# Reshaping a nanobody interface, substitution by substitution

The starting design is a 126-residue nanobody with no reliably predicted position on its target, a ribosomal protein/NADH dehydrogenase domain-containing protein from red algae (Rhodophyta). All structures here are computed, and each outcome is an assessment of the modelled interface, not a measurement.

Target sequence: MSWRATLSKHIHELRVVYCTKSIASAGTREFIRNEYPILKKFNPGLPIYVRPCEGAEPFVAVRLDRGKVERKTTGGMMASEVALSVKLLASSPSNLGIGTPPVLLGGENHNFAHIV

Starting nanobody: QVQLVESGGGLVQPGGSLRLSCAASGSIFSILSRGWYRQAPGKQRELVAHILLSGYTIYADSVKGRFTISRDNAKNTVYLQMNSLKPEDTAVYYCNEISLAAVLSDSDDDDEYISWGQGTQVTVSS

A model of the two together, with the target as the first chain:
Amino acid sequence: MSWRATLSKHIHELRVVYCTKSIASAGTREFIRNEYPILKKFNPGLPIYVRPCEGAEPFVAVRLDRGKVERKTTGGMMASEVALSVKLLASSPSNLGIGTPPVLLGGENHNFAHIV
Amino acid sequence: QVQLVESGGGLVQPGGSLRLSCAASGSIFSILSRGWYRQAPGKQRELVAHILLSGYTIYADSVKGRFTISRDNAKNTVYLQMNSLKPEDTAVYYCNEISLAAVLSDSDDDDEYISWGQGTQVTVSS
């Protein structure tokens, strides 16, 4: 089963934030366009929040077990690099032979790091 | 097939520094990211740091601020500068490369598209 089909086994939520117009978010917009239908089809119970926000630095964030949130900025990335970032975040230490199973995080409090 | 050769591991005191190198033979054209994972005894292999083709870096939280990944594309080599080492950093460090195919494929065998080195031991002992 591909990494796309098993995403909800490894994460409890995916958030994607991007600017609707900036070149820095172009890869993130393309990632959503290309991947959201497939990810939602194979993971119908997984919340996938897509947040367009003019002027925002783009990022992806996943919520893991025990409420852990991992976030990675995606400015300047190609769509394939955004997809890899999601795959790697979902592949944290508890799940995987990608050498890094998911880092587990409790779900009640998200504390997204400030945008750097 | 890409061959990855790690070097630079060793024994170091807490607070010390090491620099790991990973030389790759083969084309980097199809490689989306390169970097380092580690595995401590009795634990699963975990991400340490990766550098993407675009230059964007990804770090595990446990090493952020202490470790720095960099690359020399002319030498097909990535480097991991490890500062402020702690006993918890003791592990075998593996270089790896993730091909574009690992992301684009619907294959359920991700290991087909990830190349691993043989590993180099890093020991931080008080």

Residues are numbered sequentially along each chain, without an antibody numbering scheme. Each variant is made from, and compared with, the best design so far, called the template.

## 1. L32->I + Y56->V

With L32->I in CDR1 and Y56->V in CDR2, the nanobody is predicted to bind far better. It now has a defined pose, with I32 against target helix residues S80, E81 and L84, and V56 against target loop residues G76 and M77. Compact, beta-branched side chains may suit these surfaces, although neither substitution is tested alone. Both enter the template.

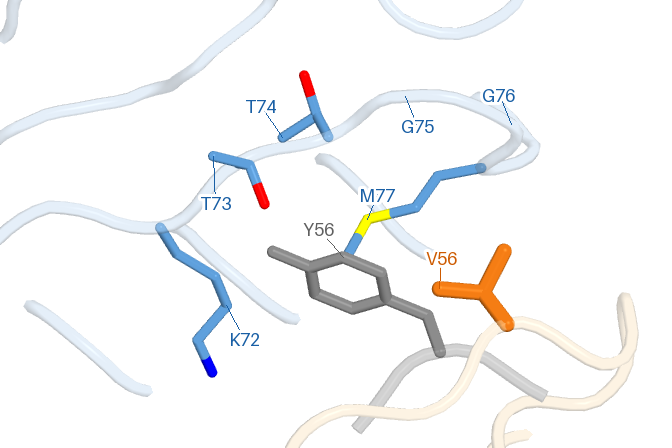
Y56->V beside target K72 through M77, with the old side chain in gray, the new one in orange and target residues in blue. Here and below, any dashes link polar atoms that lie close in one sampled model; the text counts only contacts that most of the models share.

## 2. L52->T + S107->D

Combining L52->T in CDR2 with S107->D in CDR3 makes predicted binding far worse, and the template stays. Its L52 lies against target M77 and E81, while S107 only grazes target M1 and W3. The variant has no dependable pose. Threonine may be too short and polar to replace leucine, though the added charge at 107 could also matter.

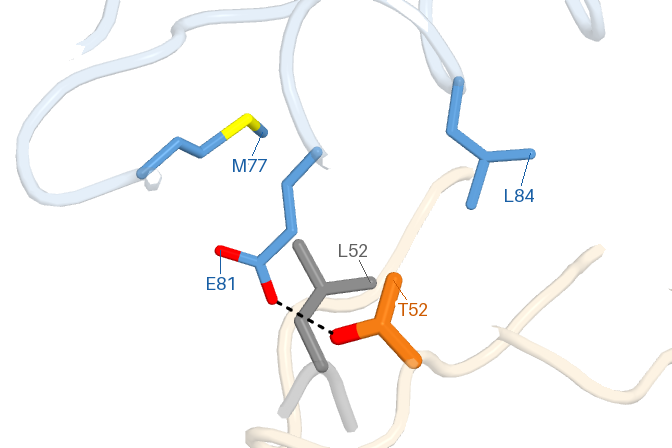
L52->T with target M77, E81 and L84.

## 3. S33->Y

The CDR1 variant S33->Y is predicted to bind better and becomes the template. Serine hardly reaches target L84, whereas tyrosine meets both L84 and L88, plausibly covering more of the helix's hydrophobic face. The pose also shifts: binder H50 gains a hydrogen bond to target K72, and framework residues Q44 and R45 meet target N111 and P101, respectively.

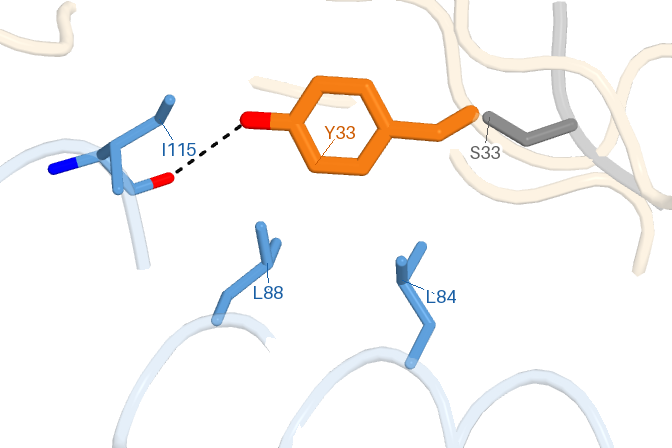
S33->Y with target L84, L88 and I115.

## 4. I32->L + D106->N

I32->L in CDR1 plus D106->N in CDR3 gives a variant predicted to bind far worse. In the template, I32 contacts target S80, E81 and L84, and D106 merely brushes target M1 and S2. The variant, like the starting design that also has L32, cannot be placed reliably. This suggests that branching matters at 32, but the lost charge at 106 remains a possible cause. Neither substitution is kept.

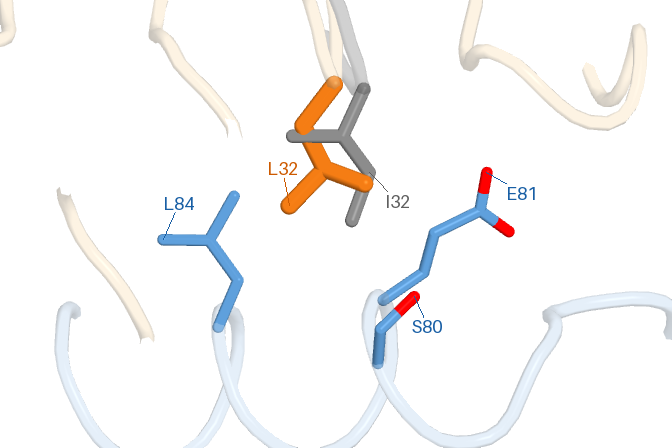
I32->L with target S80, E81 and L84.

## 5. L52->N + S105->L

Predicted binding is far worse with L52->N in CDR2 and S105->L in CDR3, so both are dropped. No convincing pose remains. Binder S105 has only glancing contact with target W3 and R4 in the template, while L52 rests on target M77 and E81. Both polar replacements for L52 accompany a lost pose, hinting at a need for hydrophobic contact, though neither is isolated.

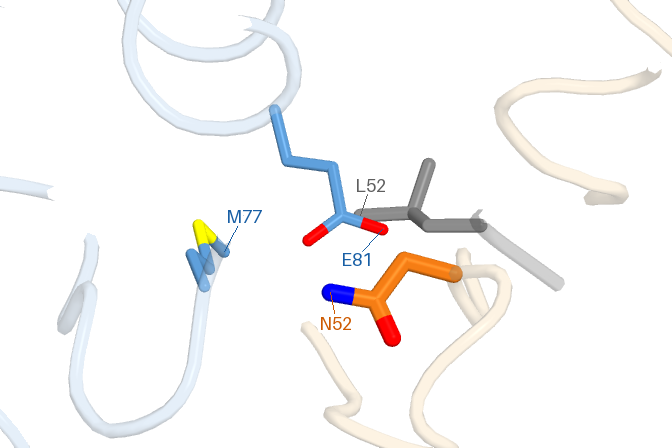
L52->N with target M77 and E81.

## 6. L53->A + L104->T

The variant carrying L53->A in CDR2 and L104->T in CDR3 is predicted to bind better, and both carry forward. A53 gives up leucine's contact with target M78 but keeps the backbone hydrogen bond to target E81, which needs no large side chain. Position 104 has no consistent target contact before or after.

As the pose adjusts, binder S105 gains a backbone-to-backbone hydrogen bond with target M1, while binder I32, Q44 and R45 lose contact with target E81, N111 and P101, respectively. This mixed exchange does not clearly explain the gain.

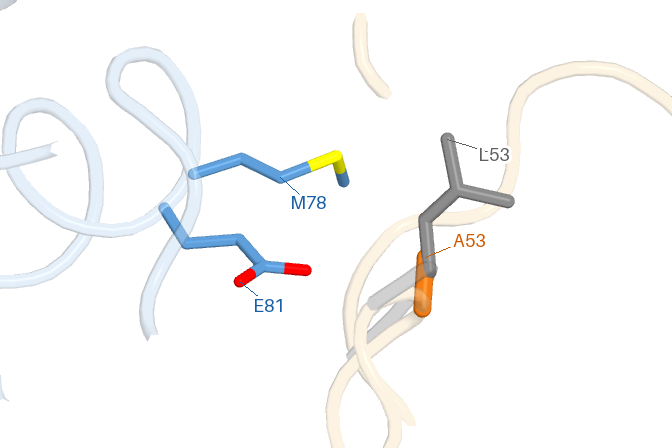
L53->A with target M78 and E81.

## 7. I98->L

On its own, I98->L in CDR3 makes predicted binding far worse and is discarded. Binder I98 spans target L84 and L88, but leucine reaches only L84. The shifted pose also loses the hydrogen bonds from binder H50 to target K72 and from binder S105 to target M1. New contacts elsewhere, including binder D106 with target S2, apparently do not compensate. Even at equal size, moving a side chain's branch point can rearrange a modelled interface.

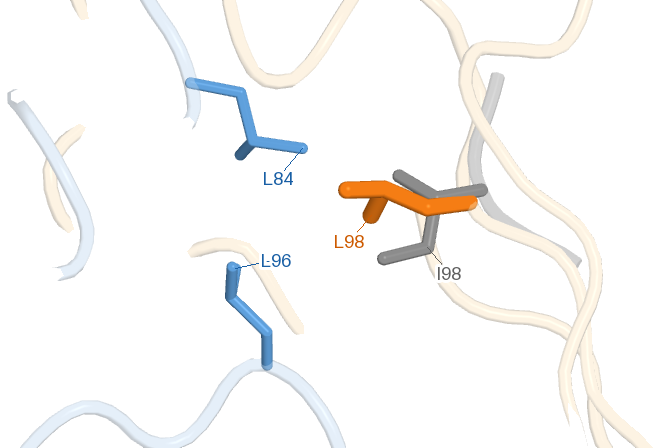
I98->L with target L84 and L96, the old binder overlaid on the new pose.

## 8. I32->T + D111->K

With I32->T in CDR1 and D111->K in CDR3, the nanobody is predicted to bind far worse, and the template stands. The variant's placement is uncertain. Threonine keeps the beta branch of I32 but would offer a hydroxyl to hydrophobic target L84, probably a poor match. Binder D111 has no lasting target contact, although reversing its charge could affect the loop.

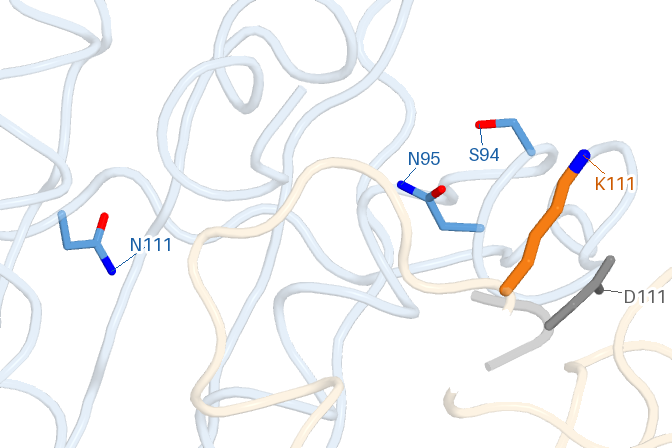
D111->K with target S94, N95 and N111.

## 9. I32->F + S54->G

Pairing I32->F in CDR1 with S54->G in CDR2 leaves predicted binding far worse, so neither is retained. The template's I32 touches target L84, while S54 contacts target M78 and hydrogen-bonds to E81 through both backbone and side chain. The variant has no trustworthy pose. Phenylalanine may crowd the helix, and glycine removes a bonding hydroxyl while adding flexibility. Either could be responsible.

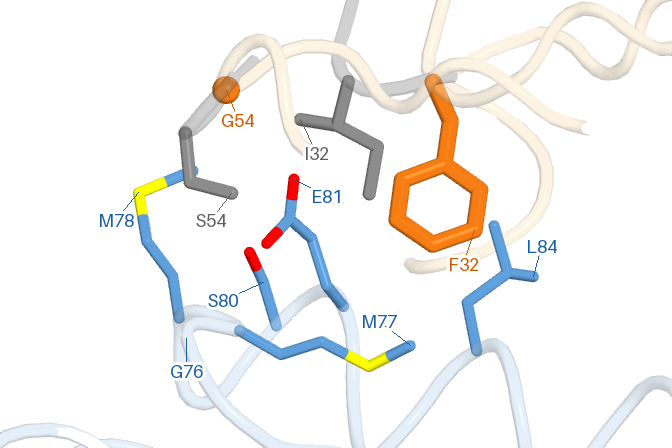
I32->F + S54->G with target G76, M77, M78, S80, E81 and L84.

## 10. V56->S + S105->F

The variant with V56->S in CDR2 and S105->F in CDR3 is predicted to bind far worse and is set aside. Its pose is unresolved. Serine lacks the nonpolar surface that V56 presents to target G76 and M77. Binder S105 bonds to target M1 through its backbone, which phenylalanine could do in principle, but a bulky ring might alter the loop's path.

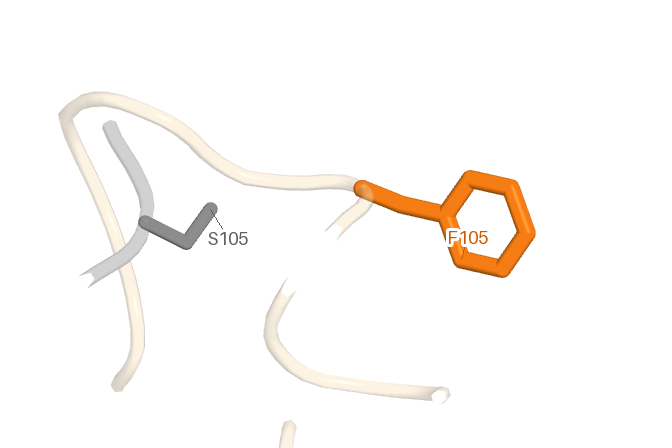
S105->F with the variant overlaid on the template's pose and no target residue near enough to draw.

## 11. D110->E

D110->E in CDR3 leaves predicted binding about the same, and the template keeps aspartate. Either acid forms a salt bridge with target K87, although the pose moves and binder D108 loses contact with target S2. Charge appears to matter more than length here.

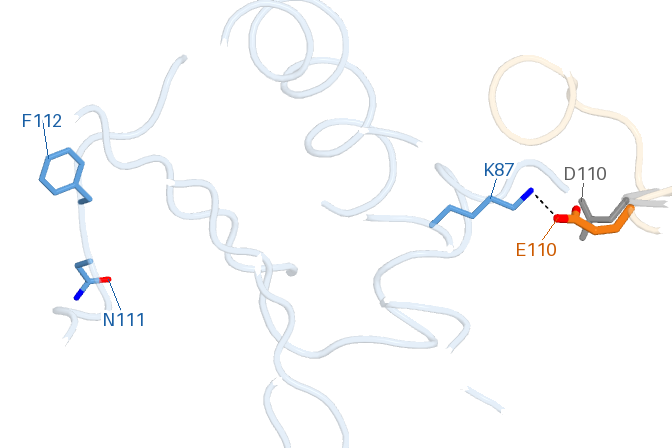
D110->E with target K87, N111 and F112.

## 12. I58->D

With I58->D in CDR2, the nanobody is predicted to bind better. Isoleucine simply leans against target K72, whereas aspartate forms a salt bridge with it in an adjusted pose. Because this substitution comes alone, the gain belongs to it, most likely through pairing with the lysine's positive charge. D58 joins the template.

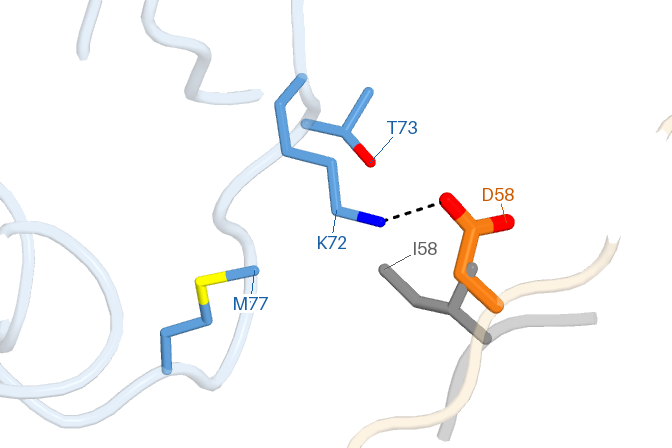
I58->D with target K72, T73 and M77.

## 13. A102->Y + V103->N

The neighboring CDR3 substitutions A102->Y + V103->N make predicted binding far worse and are not kept. In the template, the A102 backbone hydrogen-bonds to target K87. The V103 backbone bonds to target W3 and R4, while its side chain nestles against target A83 and L84. The variant has no reliable placement. Asparagine may be too polar for that patch, or tyrosine too large to leave the backbone in place.

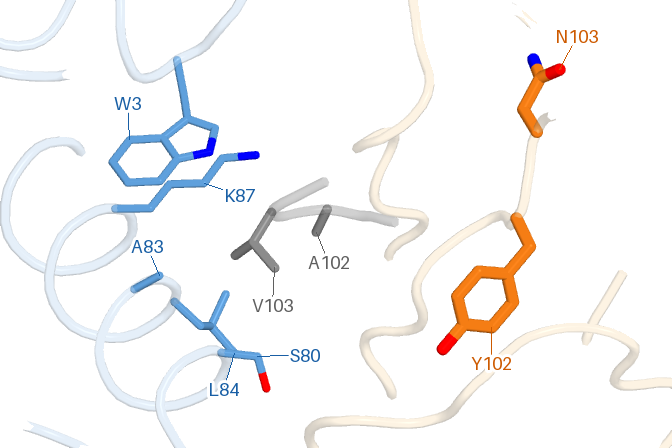
A102->Y + V103->N with target W3, S80, A83, L84 and K87, the variant overlaid on the template's pose.

## 14. L100->F + D111->Y

Introducing L100->F + D111->Y into CDR3 yields a variant predicted to bind far worse, leaving the template unchanged. Position 100 loses its faint contact with target S80, and position 111 trades a light touch on target N111 for one on E108.

The larger changes lie elsewhere in the shifted pose. Binder I98 loses target L88, and binder A102 and V103 lose their backbone hydrogen bonds to target K87 and W3, respectively. A new salt bridge from binder E112 to target K87 seems insufficient to offset this.

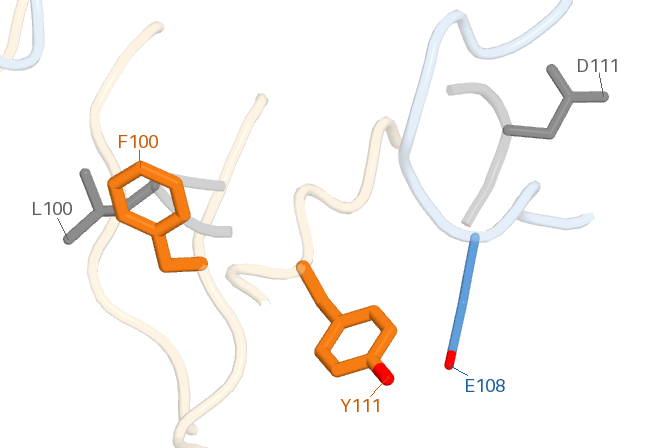
L100->F + D111->Y with target E108, the old binder overlaid on the new pose.

## 15. D106->E

Predicted binding is essentially unchanged by D106->E in CDR3, so D106 stays. The pose shifts, but either acid only skims target M1 and S2. The extra length appears to find nothing useful.

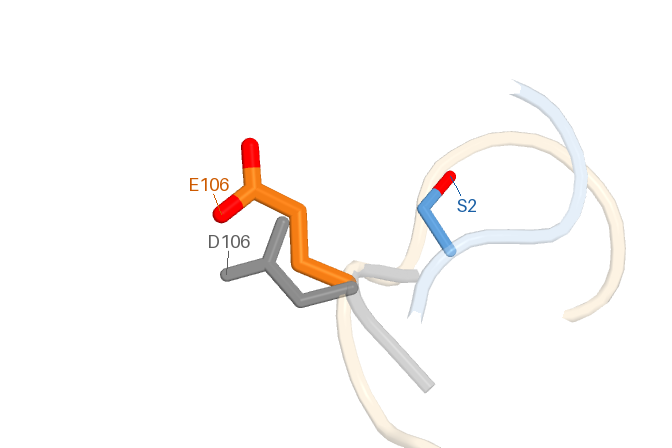
D106->E with target S2.

## 16. S54->L + I98->F

With S54->L in CDR2 and I98->F in CDR3, the variant is predicted to bind far worse, and neither is adopted. L54 touches target M78 but loses serine's backbone and side-chain hydrogen bonds to target E81. F98 still contacts target L84 and L88, and the altered pose adds close contact between binder D58 and target K72. The lost hydrogen bonds are the most visible explanation, though the ring at 98 may also fit less well.

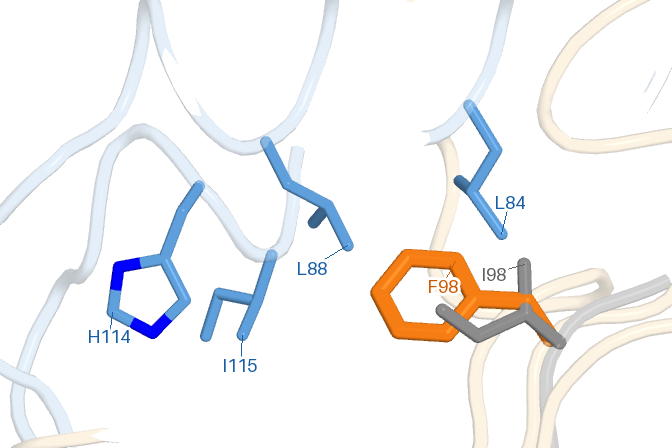
I98->F with target L84, L88, H114 and I115.

## The final design

The best design overall is variant 12, which carries L32->I + S33->Y + L53->A + Y56->V + I58->D + L104->T. It has a confidently modelled interface and is predicted to bind far better than the start.

Final nanobody: QVQLVESGGGLVQPGGSLRLSCAASGSIFSIIYRGWYRQAPGKQRELVAHILASGVTDYADSVKGRFTISRDNAKNTVYLQMNSLKPEDTAVYYCNEISLAAVTSDSDDDDEYISWGQGTQVTVSS

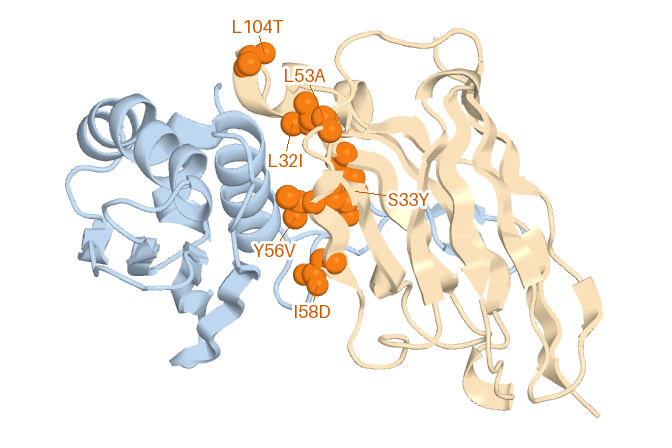
The whole final complex, with the target in pale blue, the binder in pale orange and side chains that differ from the start as orange spheres.

## What this target wants from a binder

The predictions favor well-shaped hydrophobic cover for the helix around target L84, supplied by binder I32, Y33, I98 and V103. Single substitutions support tyrosine over serine at 33, and isoleucine over leucine at 98. Nearby, nonpolar L52 and compact V56 on the binder cover target M77 and G76.

Around this patch, the predictions favor matched polar partners. Target E81 takes hydrogen bonds from the binder backbone at 53 and 54 and from the S54 hydroxyl. Target K72 pairs with binder H50 and an aspartate at 58, while target K87 accepts either acid at binder position 110. The binder backbone at 102 and 103 ties CDR3 to target K87, W3 and R4.

The predictions disfavor replacing binder I32 or S54, putting polar side chains at 52, 56 or 103, and adding aromatic bulk to the tested CDR3 positions, even those with little direct contact. These cautions come from paired substitutions, so the blame at any one position remains uncertain.